A nanobody against a DUF86 domain protein

The surface this nanobody covers is mostly helical, with loops along its margins, and it mixes alanines and leucines with charged side chains. It belongs to a DUF86 domain-containing protein from Sphingomonadales. Every structure and verdict we discuss is a model's computed view of the interface, and none is a laboratory measurement.

Here is the target: MTAPETAILQALDSSAATIAVGVQETLDLLGPPPASPAAFDALDRVQRTAATALLKRIEQQQDILARMFRTALIADGVDIAPMTARDIANRMEKLGVIPDAAGWSALVRLRNRLAHEYPLNPHQQHQRLLDAIAAAPLLDAIHSSLADFLRRQALLPVKG

And here is the starting nanobody: QVQLVESGGGLVQPGGSLRLSCAASGFTISIYIMAWFRQAPGKEREGVSWLFPSGTLTTYVDSVKDRFTISRHNANNTVYLQMNMLKPEDTAIYYCAARKTVPSLSKPSEYDYWGQGTQVTVSS

Predicted complex (target, then binder):
């Protein structure tokens, strides 16, 4: 364990907590998930702005957690250079940080869609929003599990 | 009243195919992560597959990957499991489940709604 990884993990955990607050605020502004195309079309300007913010915050949170996974392994002395993203996810599953690597891989695919693909029509915009809403509690649970794991490894301060 | 009703189970020979359906009522599946679980005789209930609301983000347990396909038709409030190249090891009661929270293929306790199950038997 080195001082750089510990400091990086603390900064990333703080950022993840801040983004999680933002996700919840965005979900509150959005209100009930727009289950139908009609409900999606009826979103007002505030709700549409919140939806856009949610997508970005989900992307950011997934990125932060992925970096925390890598940094935690480096701190534990693991050579991650030859490891694929799937190898890292498998390791996190084995450590009990995530419930299954396949579920994390689905979140990675969502993140890539949000970062790299422009939605061409309202149907695609609606699909992205619903997936992002569903992803929010998954990311919260993973962050919580990861933070608990890091505290047990003395890589984060003991909570309060 | 919230209800999930599975159908499409039955007896099939090894190598055969079945398509399971799960019809939901009392709630709209379009905002839920939907999943299939199965329970073989004498074993714990295990996750088989789940997918996100859009139906384009899917996950499968390794033992069924490339043989099973999960899908959803949100307008009909229905989820499907296409099961190909069936093996005797696939014999189980198959359950449909729905959740808004963290999905786990191995944690049935994390699912909000469950169907009653449909029997799939694979034997000669």
């Amino acid at each position: 364990m080195t001082a750089p990884e510990t400091a990086i993990l603390q900064a990333l955990d703080s950022s993840a907590a801040t983004i999680a607050v933002g996700v919840q605020e965005t979900l509150d502004l959005l209100g009930p998930p727009p289950a139908s195309p009609a409900a999606f079309d009826a979103l007002d300007r505030v709700q549409r702005t919140a939806a856009t913010a949610l997508l970005k915050r989900i992307e950011q949170q997934q990125d932060i957690l992925a970096r925390m996974f890598r940094t935690a392994l480096i701190a534990d002395g693991v050579d991650i250079a030859p490891m694929t993203a799937r190898d890292i996810a498998n390791r996190m599953e084995k450590l009990g940080v995530i419930p299954d690597a396949a579920g994390w891989s689905a979140l990675v695919r969502l993140r890539n869609r949000l970062a790299h693909e422009y939605p061409l029509n309202p149907h695609q915009q609606h699909q992205r929003l619903l997936d992002a809403i569903a992803a929010a509690p998954l990311l919260d649970a993973i962050h919580s599990s990861l933070a608990d794991f890091l505290r047990r490894q003395a890589l984060l301060p003991v909570k309060g | 009243q919230v209800q999930l009703v599975e159908s499409g189970g039955g007896l099939v020979q090894p190598g055969g195919s079945l398509r399971l359906s799960c019809a939901a009522s009392g709630f709209t599946i379009s905002i839920y992560i939907m999943a299939w679980f199965r329970q073989a005789p004498g074993k714990e209930r295990e996750g088989v597959s789940w997918l996100f609301p859009s139906g384009t983000l899917t996950t499968y347990v390794d033992s069924v990957k490339d043989r099973f396909t999960i899908s959803r038709h949100n307008a009909n409030n229905t989820v499907y499991l296409q099961m190909n190249m069936l093996k005797p090891e696939d014999t189980a009661i198959y359950y449909c489940a729905a959740r808004k929270t963290v999905p786990s293929l191995s944690k049935p306790s994390e699912y909000d709604y469950w169907g009653q199950g449909t029997q799939v038997t694979v034997s000669s």

We number each chain sequentially, without an antibody numbering scheme. At the outset, the binder's CDR1 lies against target P33, A35 and A134. CDR2 spreads across the helices, reaching target R109, R113 and D131, while CDR3 meets target P99 and L138. Every swap is in the binder, and each variant is compared with the parent sequence, meaning the best design so far.

1. The predicted effect of V102F with P103K on binding is favorable. In CDR3, F102 keeps valine's contact with target L138, while K103 reaches target A141, which proline did not. Elsewhere, framework residue D62 gains a salt bridge to target R86. Longer side chains may cover this nonpolar patch better, but we cannot credit either swap alone. This becomes the parent sequence.

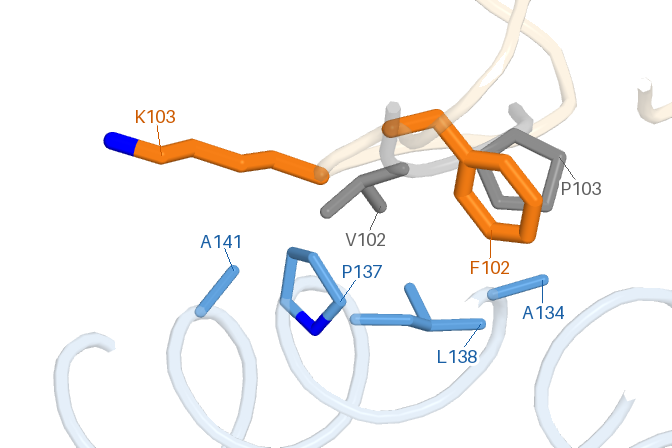
P103K and V102F near target L138 and A141, with the old binder laid onto the new pose, old side chains in gray, new ones in orange and target residues in blue. Dashes in these pictures mark polar contacts in a single prediction; only those that persist from model to model count as bonds in the text.

2. For L57R, the model gives the effect on binding as strongly unfavorable. This CDR2 leucine nestles among target R109, L110, R113 and D131, and with arginine there the binder has no reliable placement. Presumably a longer, positively charged side chain fits poorly between the target's arginines, even with an aspartate nearby.

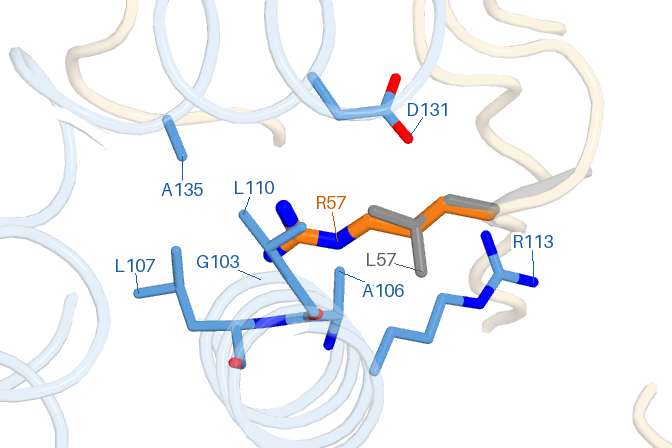
L57R laid onto the earlier pose, beside target L110, R113 and D131.

3. Consider F52M with T56H, both in CDR2. Relative to the parent sequence, predicted affinity is sharply lowered. The phenylalanine rests against target A106, whereas methionine meets A134. T56 hydrogen-bonds to target R113 through both backbone and side chain, whereas histidine bonds to Q127. The binder's salt bridge to target R86 also disappears. Losing these arginine contacts is a plausible cause, though the swaps are not separated.

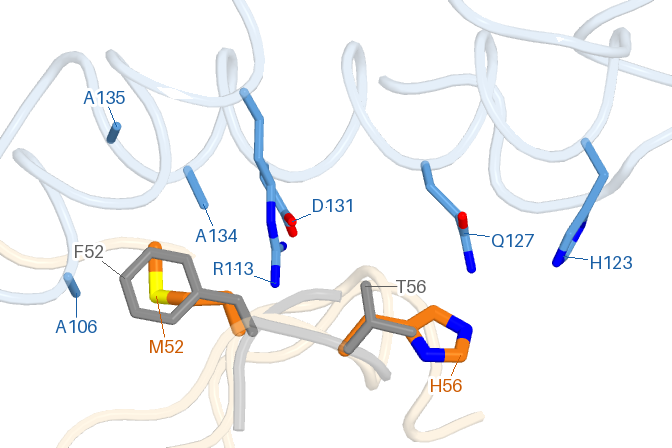
F52M and T56H with target A106, R113, Q127 and A134.

4. In the S30T and I31L variant, predicted recognition of the target is about equal to that of the parent sequence. In CDR1, threonine gives up serine's hydrogen bond to the backbone of target A35, while leucine takes over isoleucine's contact with that alanine. The bond seems dispensable, and the parent stays.

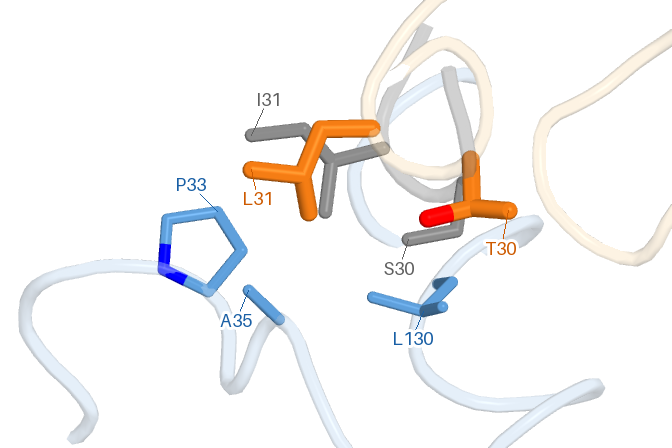
S30T and I31L beside target P33, A35 and L130.

5. The computed effect of I31T with K103G on binding is detrimental. Threonine still touches target A35, but glycine only grazes L138 and A141, where lysine lay against A141. The cost could come from less nonpolar surface in CDR1, a floppier CDR3, or both.

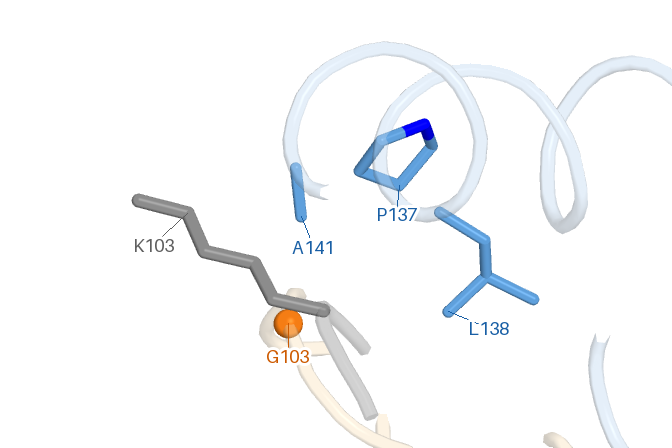
K103G near target P137, L138 and A141.

6. For I33E with S106P, the prediction puts the effect on binding as strongly unfavorable. In the parent, I33 of CDR1 covers target A134, and S106 of CDR3 hydrogen-bonds to target D100 through backbone and side chain. The variant finds no dependable pose. Glutamate brings charge to a nonpolar contact, and proline can donate no hydrogen bond, so either could be responsible.

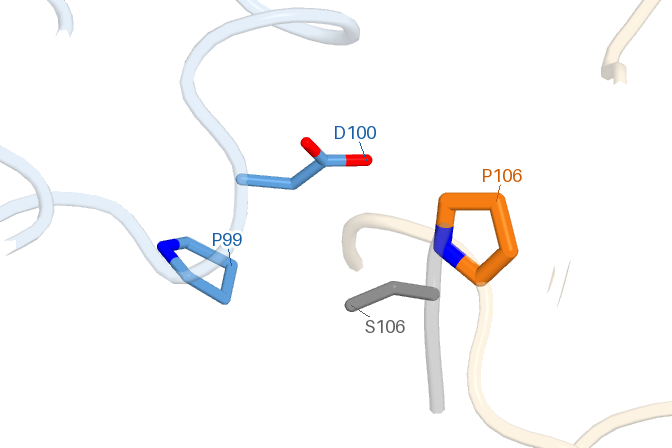
S106P beside target P99 and D100.

7. Consider T56G with S104Y. Modelled affinity falls far below that of the parent sequence, and the model cannot settle on a complex. Glycine removes the hydroxyl that bonds to target R113 and may loosen CDR2. Tyrosine puts a large ring where a small CDR3 serine meets target P99. Both are reasonable suspects.

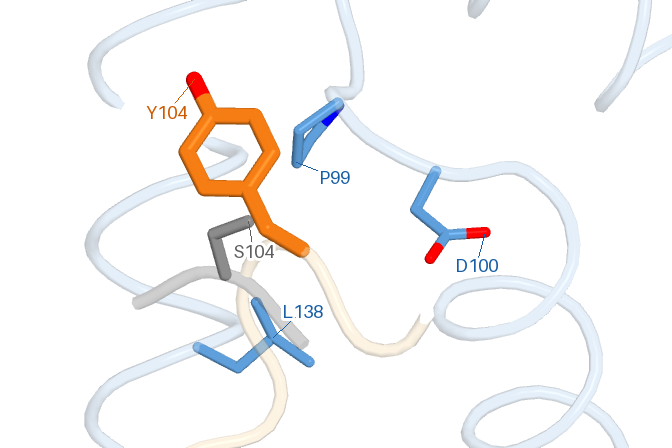
S104Y near target P99, D100 and L138.

8. In the T101K variant, recognition of the target is predicted to match that of the parent sequence. This CDR3 threonine leans on target P137, while lysine makes no lasting contact. That touch apparently contributes little, and we keep the parent.

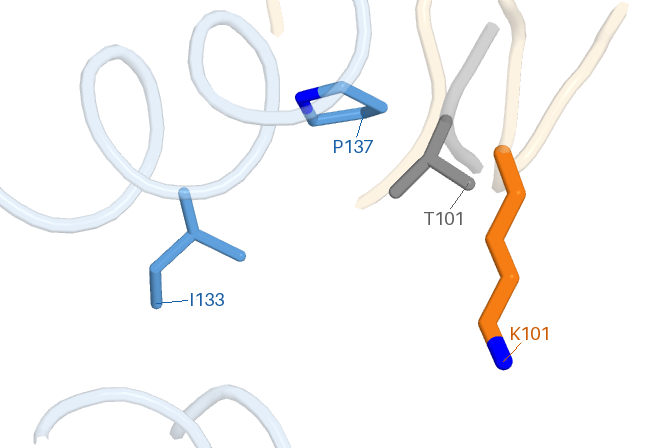
T101K near target I133 and P137.

9. The expected effect of L57K with S106N on binding is severely detrimental. No trustworthy pose emerges to replace leucine's fit among target R109, L110 and R113, or serine's bonds to target D100. Since arginine at 57 does similar harm alone, the positively charged lysine may be enough to explain this. We learn little about the asparagine.

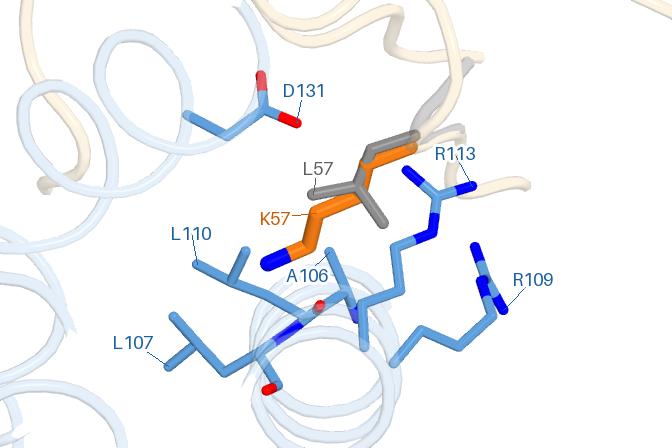
L57K laid onto the earlier pose, among target R109, L110, R113 and D131.

10. For S30F with F102K, the model gives the effect on binding as essentially null. F30 loses the hydrogen bond to target A35, and K102 merely brushes target P137 and L138, where phenylalanine sat against L138. Both positions look tolerant, which suggests the ring at 102 is not essential. The parent stays.

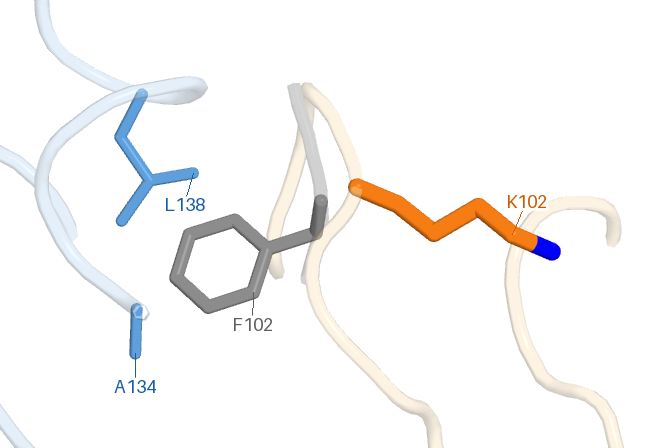
F102K near target A134 and L138.

11. Consider S54H with S104D. Relative to the parent sequence, predicted affinity is lowered. In CDR2, S54 hydrogen-bonds to target Q127 and D131; histidine instead lies against P33, L130 and A134. The pose shifts, and the backbones of binder T56 and L57 now bond to target D131. Aspartate at 104 keeps the contact with target P99. The larger histidine may be displacing CDR2, although the aspartate could contribute.

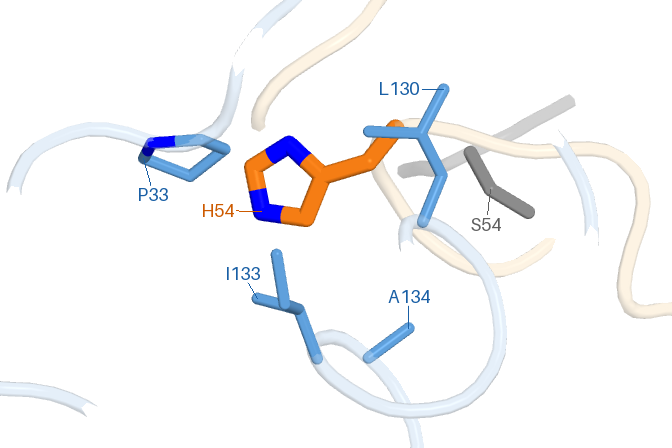
S54H near target P33, L130 and A134, with the old binder laid onto the new pose.

12. In the L57Q and S104D variant, modelled recognition of the target is far poorer than in the parent sequence. The binder has no convincing placement. Aspartate at 104 still allows a pose in the previous variant, so suspicion falls on glutamine. It is uncharged, which suggests that the site beside target L110 needs leucine's nonpolar shape as well as the absence of positive charge.

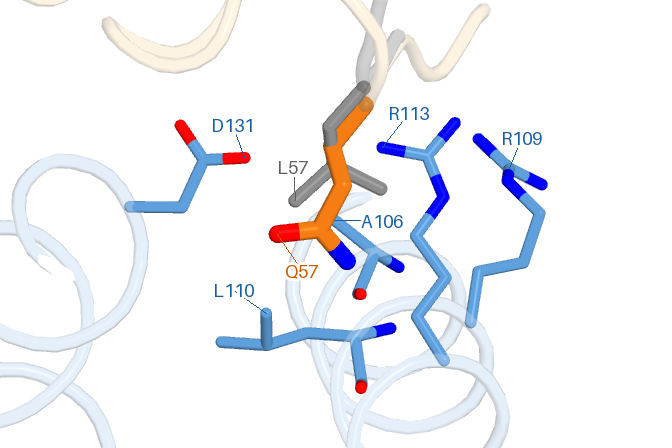
L57Q laid onto the earlier pose, among target R109, L110 and R113.

13. The predicted effect of T58V with S104N on binding is roughly neutral. In CDR2, residue 58 bonds to target R109 through its backbone, which valine does just as threonine did. Asparagine only skims target P99 and D100. Binder F102 gains a backbone bond to target A134 while L57 loses touch with target L110, and these changes may offset each other. We keep the parent.

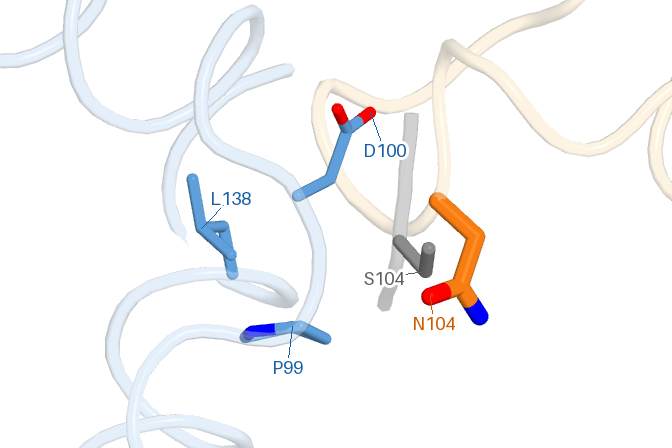
S104N near target P99, D100 and L138.

14. For I33Q, the computed effect on binding comes out as strongly unfavorable. Isoleucine covers the methyl group of target A134, and glutamine holds no stable contact with the target. This swap stands alone and agrees with the glutamate variant, so position 33 appears to need a nonpolar side chain, perhaps also to support the neighboring binder loops.

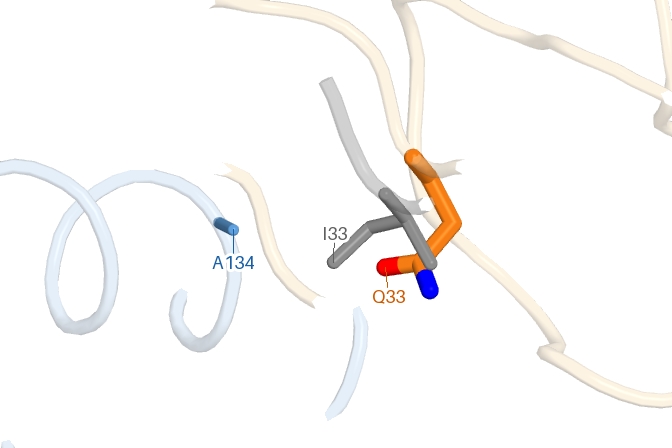
I33Q beside target A134.

15. Consider S54L with L105R. Expected affinity drops far below that of the parent sequence, with no credible pose. Leucine lacks the hydroxyl that bonds to target D131 and, like histidine, is bulkier than serine. Arginine brings charge to where L105 of CDR3 rests against target G103 and bonds through its backbone to target D100. Either could disrupt the fit.

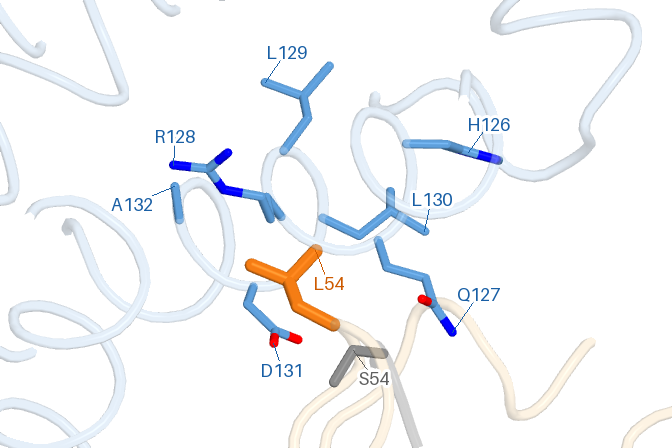
S54L laid onto the earlier pose, near target Q127, L130 and D131.

16. In the R99Q variant, predicted recognition of the target is improved over the parent sequence. Neither arginine nor glutamine at this CDR3 position holds a contact with the target. Further along the loop, F102 gains target P137 and K103 leaves target A141. The contacts do not explain the gain, though an indirect effect on loop shape or charge is possible. Q99 joins the parent sequence.

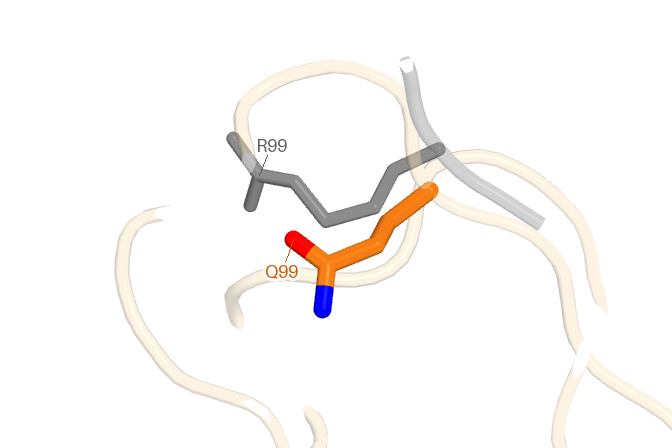
R99Q, with no target residue close enough to be drawn.

17. The modelled effect of F102V with S106E on binding is favorable. Valine, the original residue, gives up phenylalanine's contacts with target A134 and its backbone bond to L138, and only lightly meets P137 and L138. Glutamate trades serine's bonds to target D100 for bonds to the backbone of A101 and A102, despite the like charge of D100 nearby. A carboxylate suits exposed backbone NH groups near the start of a helix, which may explain the gain, though the swaps are not separated. Both carry forward.

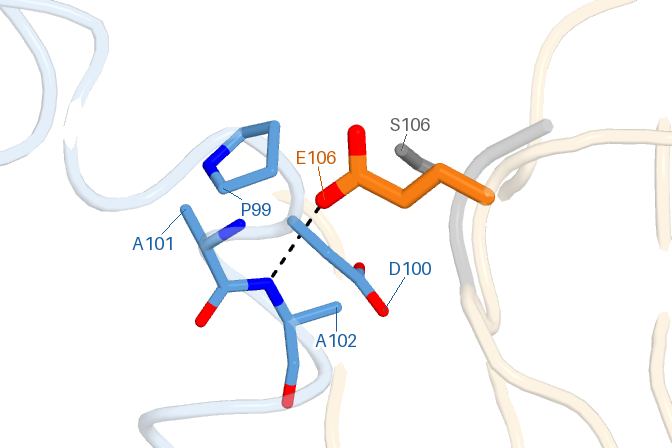
S106E beside target D100, A101 and A102.

That last variant is the best overall. It differs from the start by R99Q, P103K and S106E, has a confidently modelled interface, and is predicted to bind far better.

Its sequence is: QVQLVESGGGLVQPGGSLRLSCAASGFTISIYIMAWFRQAPGKEREGVSWLFPSGTLTTYVDSVKDRFTISRHNANNTVYLQMNMLKPEDTAIYYCAAQKTVKSLEKPSEYDYWGQGTQVTVSS

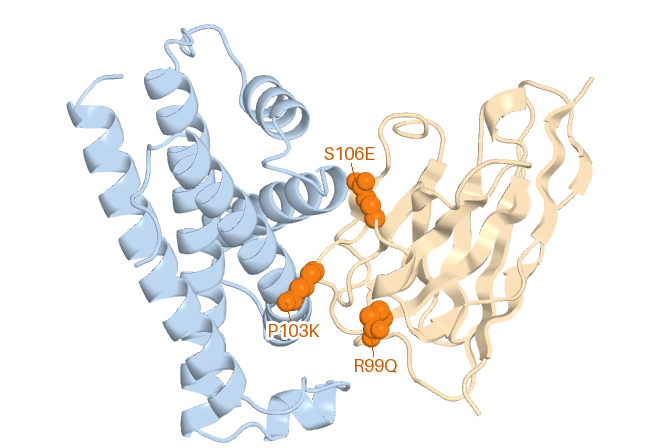
The whole final complex, with the target in pale blue, the binder in pale orange and the side chains that differ from the start as orange spheres.

So what does this target want? The predictions favor an intact CDR2 with nonpolar support from CDR1. The clearest cases are the binder's L57, among target R109, L110 and R113, and its I33, over target A134. Evidence from paired swaps also favors a small hydroxyl side chain at 54 for target D131, threonine at 56 for target R113, and keeping F52 and L105 against the target's nonpolar patches. The better designs also show binder D62 paired with target R86.

In CDR3, the predictions favor glutamine over arginine at 99, and the best design combines lysine at 103 with a glutamate at 106 that reaches the backbone of target A101 and A102. Binder positions 30, 58, 101 and 102 look forgiving for the residues tried. Above all, the predictions argue against polar or charged side chains at 33 and 57. With less certainty, they also warn against bulk at 54, glycine at 56 or 103, tyrosine at 104, arginine at 105 and proline at 106.